Side-chain edits to a minibinder against reverse gyrase 1

A phenylalanine on a strand of the target touches both helices of the starting 65-residue minibinder. The target is the helicase ATP-binding domain of reverse gyrase 1 from Sulfurisphaera tokodaii. All structures are computer models, and all binding effects are predicted from them rather than measured.

Target: IKRLAKSESFSLSAPTGLGKTTTLLVYSLFFSNTTLYVVPTNSLKDQICERLRNMGAKVSCNDVKEEYINVATFNRILRHYDNYVSLQPKLVIVDDSDMILKSGKTTEVMAKILGISEEIFQYAISLIRLKRILKFNEDDKELKNKIVELEYKIGSWKPFVQFLVASATLRPKGIKQQALRTLIGFEP

Starting binder: PYIKVKNKENIKEAIEEFKENYGKPTHIEFEFDKDKVSKEEQEETFSLLIKEIAKFYKEKEKEEQ

That phenylalanine is F10. The binder's second strand pairs with the target strand at S9, S11 and S13, while its second helix lies against target T23, Y27 and F30. Below, "position" always refers to the binder, and residues written like F10 belong to the target. Each candidate is compared with the parent, the best design up to that point.

Candidate 1. With F to Y at position 30, K to R at position 39 and E to F at position 61, predicted affinity decreases. In the parent, position 30 pairs its backbone with S13 and rests on A14, while the other two only graze the target. The candidate yields no reliable binding model, so the contacts cannot explain the loss.

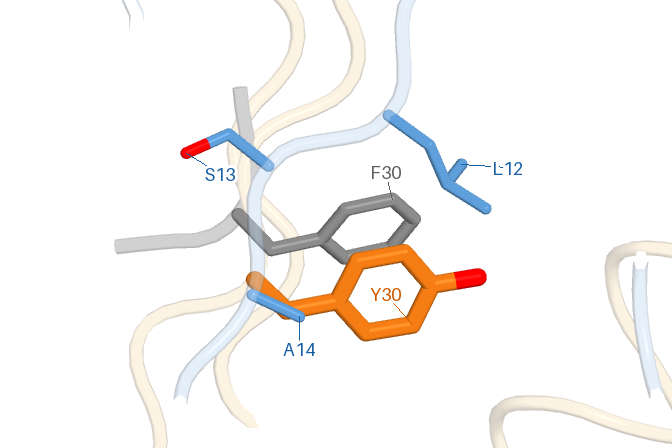
F to Y at position 30 near target L12, S13 and A14, with the old side chain gray, the new one orange and target residues blue. Each close-up shows one of several predicted models, with close polar atoms joined by dashes; the description keeps to bonds found in a majority of the models.

Candidate 2. The computed verdict on I to L at position 28 and K to L at position 51 is improved binding. Position 28 keeps its strand hydrogen bonds and now packs against F10 and L12. Position 51, previously without a lasting contact, reaches V26 and F30. Both leucines plausibly help by covering nonpolar surface. This candidate becomes the parent.

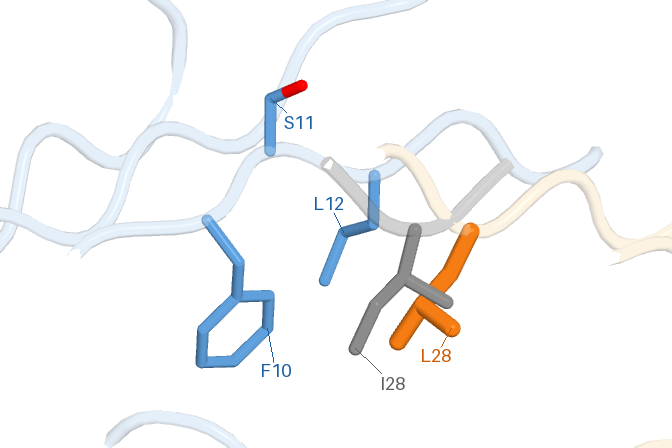
I to L at position 28, beside target F10, S11 and L12.

Candidate 3. With F to L at position 46 and Y to L at position 57, predicted binding deteriorates. The parent's phenylalanine spans L12, A14, L18, K20 and T23, and its tyrosine hydrogen-bonds to the E8 backbone. Leucine is smaller and lacks a polar side-chain group, so either edit could matter, but no dependable model of the complex emerges.

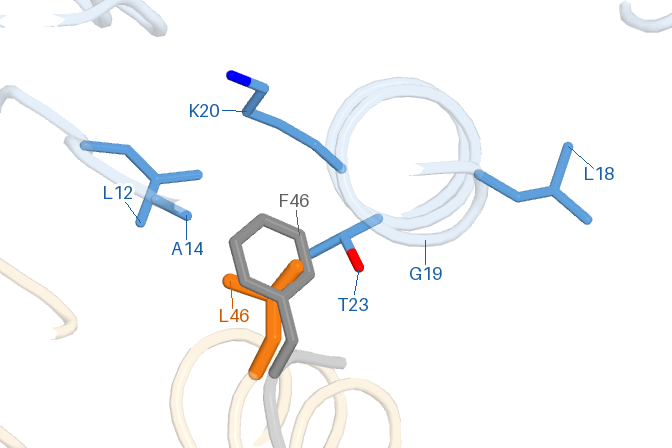
F to L at position 46, among target L12, A14, L18, K20 and T23.

Candidate 4. Together, Y to R at position 22, E to K at position 43 and Y to N at position 57 are predicted to be highly beneficial. Position 22 gives up its contacts with K6 and E8, and position 43 still lies against L18. Asparagine at position 57 leaves F10 but keeps the hydrogen bond to the E8 backbone and adds bonds to S7, Y27 and Q162. A compact amide, both donor and acceptor, appears to suit this polar cluster, although its contribution is not isolated. All three edits carry forward.

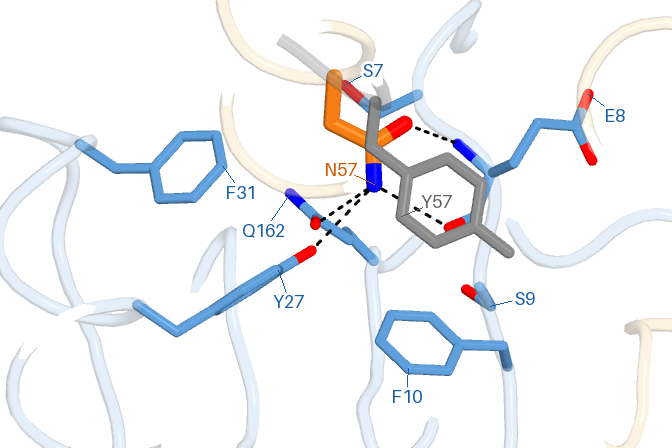
Y to N at position 57, near target S7, E8, Y27, F31 and Q162.

Candidate 5. With F to Q at position 32 and K to N at position 58, modelled affinity falls sharply. Glutamine retains P15 but loses L18, and asparagine only brushes F30, on which the longer lysine rested. Reduced nonpolar contact at either site may be responsible.

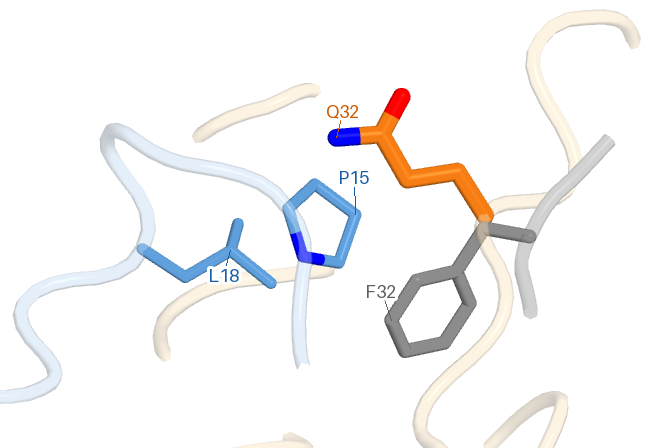
F to Q at position 32, beside target P15 and L18.

Candidate 6. The computed verdict on R to W at position 22, F to M at position 30 and A to M at position 54 is greatly reduced binding. Tryptophan reaches E8, position 30 keeps its partners, and position 54 adds V26 to Y27 and F30. Elsewhere, position 32 loses P15 and position 25 loses S9. These shifts offer no clear explanation for so large a drop.

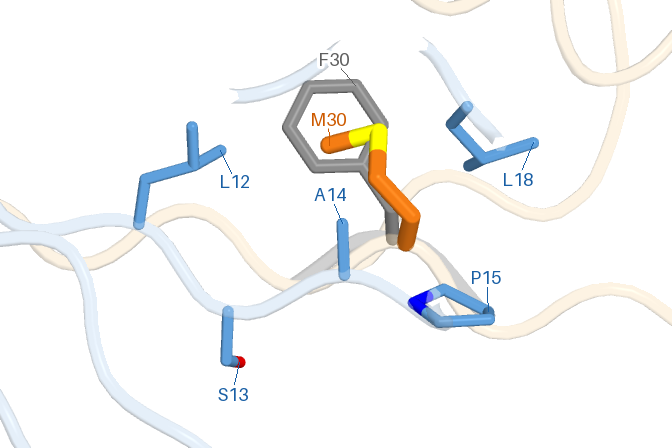
F to M at position 30, near target S13, A14, P15 and L18.

Candidate 7. With K to R at position 24 alone, predicted binding improves. The parent's lysine makes a backbone hydrogen bond with G155. Arginine instead forms a salt bridge with E187 and a hydrogen bond to the G185 backbone, while the backbone at positions 22 and 23 engages R3. The broad guanidinium group probably bridges acid and backbone more readily than an amine does. This candidate becomes the parent.

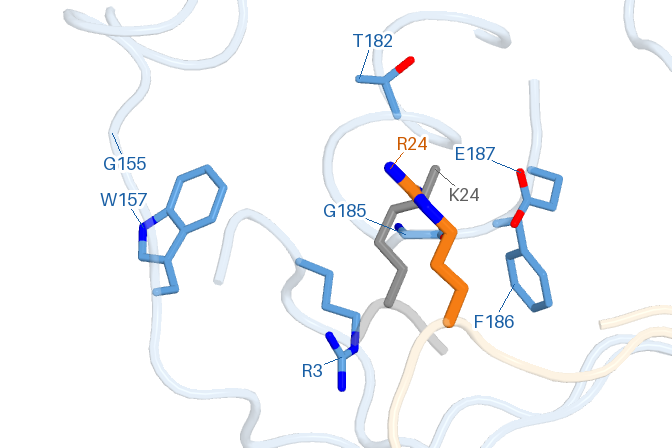
K to R at position 24, with target R3, G155, G185 and E187.

Candidate 8. In the model, I to V at position 50 with N to L at position 57 is strongly detrimental to binding. Valine keeps T23 and trades F10 for Y27. Leucine still touches E8 and F31 but forfeits the hydrogen bonds to E8, Y27 and Q162, which may leave those polar groups without partners.

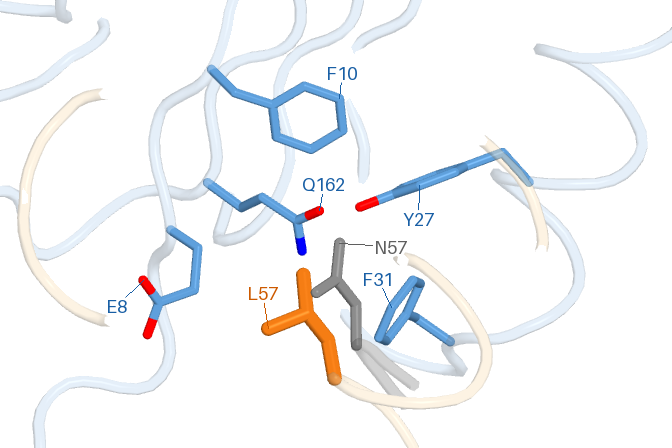
N to L at position 57, among target E8, Y27, F31 and Q162.

Candidate 9. With F to W at position 46 and I to L at position 50, computed affinity decreases. Both side chains keep their partners, and tryptophan adds a hydrogen bond to T23. Farther away, the R3 bonds and E187 salt bridge disappear. The larger ring or altered branching may fit less well, though the local contacts show no defect.

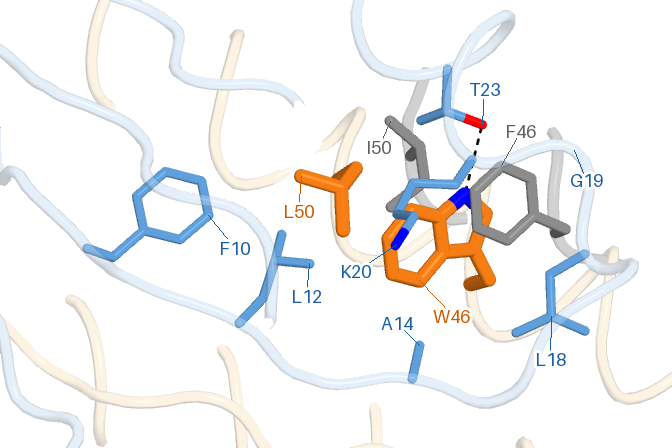
F to W at position 46 and I to L at position 50, near target F10, L12, L18 and T23.

Candidate 10. The predicted verdict on P to G at position 1 and I to V at position 50 is essentially unchanged binding, and the parent stays. Position 1 has no stable contact either way, and valine again trades F10 for Y27. This tolerance points to position 57 as the likely problem in candidate 8. The R3 bonds and E187 salt bridge vanish here too, so their loss alone is a weak explanation for candidate 9.

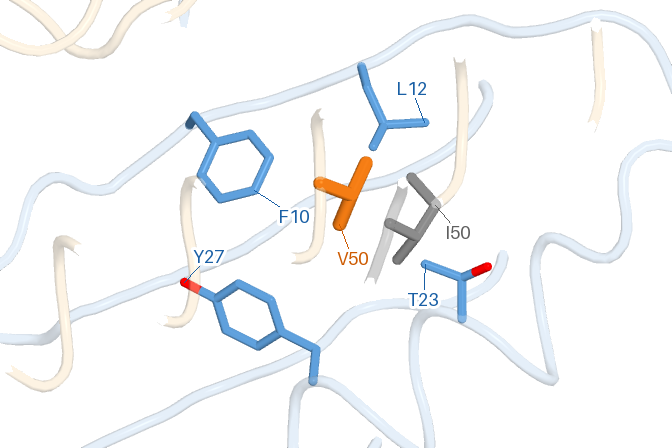
I to V at position 50, near target F10, T23 and Y27.

Candidate 11. With R to Y at position 22, K to H at position 39 and Q to L at position 42, predicted binding deteriorates markedly. In the parent, position 22 bonds to R3 through its backbone and position 42 skims L18. Lysine at position 39 lies along G17 and L18 and bonds to the T16 backbone, a reach histidine may lack. Without a credible model of the complex, the cause remains uncertain.

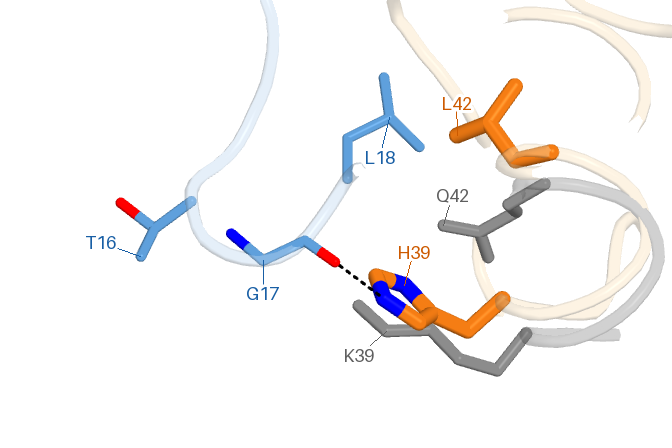
K to H at position 39 and Q to L at position 42, beside target T16, G17 and L18.

Candidate 12. As far as predicted binding goes, I to V at position 50, A to G at position 54 and F to Y at position 56 are roughly neutral. Valine holds T23 but leaves F10, glycine loosens the contact with Y27 and F30, and tyrosine only grazes S7. This stretch of helix seems to tolerate smaller side chains. The parent is retained.

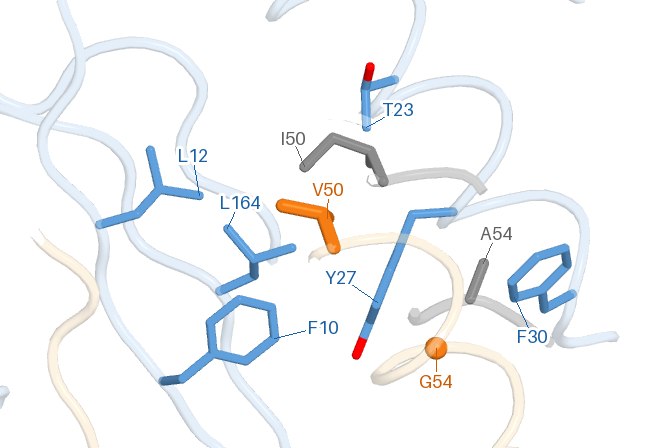
I to V at position 50 and A to G at position 54, near target F10, T23, Y27 and F30.

Candidate 13. With F to I at position 32 and E to T at position 61, modelled affinity drops. Isoleucine loses P15 and scarcely reaches L18, while position 61 switches its hydrogen bond from N33 to S7. As in candidate 5, the ring at position 32 may be missed, but neither candidate tests it alone.

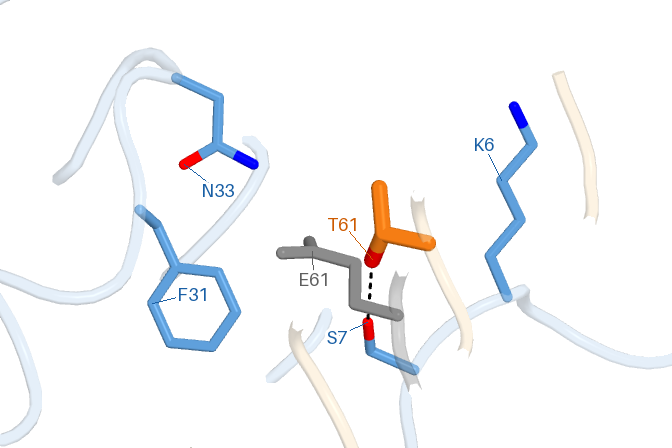
E to T at position 61, near target K6, S7, F31 and N33.

Candidate 14. The computed verdict on R to K at position 24 and N to L at position 57 is much weaker binding. Lysine releases G185 and E187, and leucine again removes the hydrogen bonds to E8, Y27 and Q162. Both probably contribute, in line with candidates 7 and 8.

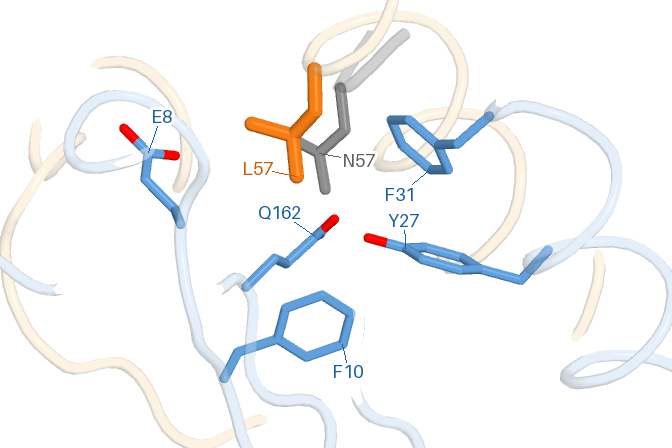
N to L at position 57, with target E8, F10, Y27, F31 and Q162.

Candidate 15. With L to I at position 28, E to K at position 40 and E to L at position 52, predicted binding persists about unchanged, and the parent stays. Isoleucine preserves the strand pairing and the contacts with F10 and L12, while the other two positions stay off the interface. This suggests, without proving, that position 51 supplied more of the gain in candidate 2.

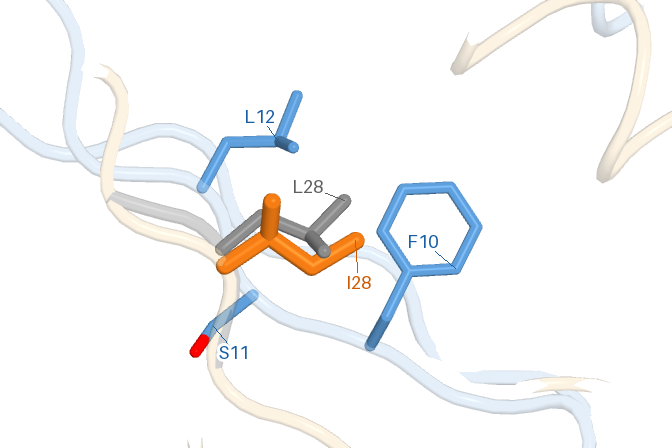
L to I at position 28, against target F10, S11 and L12.

The best design is candidate 7, which combines the edits of candidates 2, 4 and 7. It is predicted to bind far better than the start, with a confidently modelled interface.

Final binder: PYIKVKNKENIKEAIEEFKENRGRPTHLEFEFDKDKVSKEEQKETFSLLILEIAKFNKEKEKEEQ

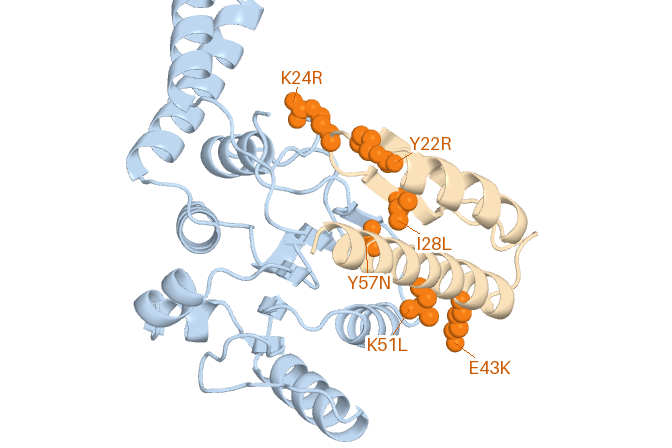
The final complex, with the target pale blue, the binder pale orange and side chains that differ from the start as orange spheres.

The predictions favor a binder that pairs positions 26, 28 and 30 with the target strand and covers the adjacent nonpolar surface. That means leucine or isoleucine at position 28, isoleucine or valine at 50, leucine at 51, and phenylalanine retained at 30, 32 and 46. At the polar margins, they favor arginine at position 24, facing G185 and E187, and asparagine at 57, among E8, Y27 and Q162. They argue most consistently against leucine at position 57 and, more tentatively because the edits came in groups, against replacing those phenylalanines or the lysines at 39 and 58, or adding bulk at 54.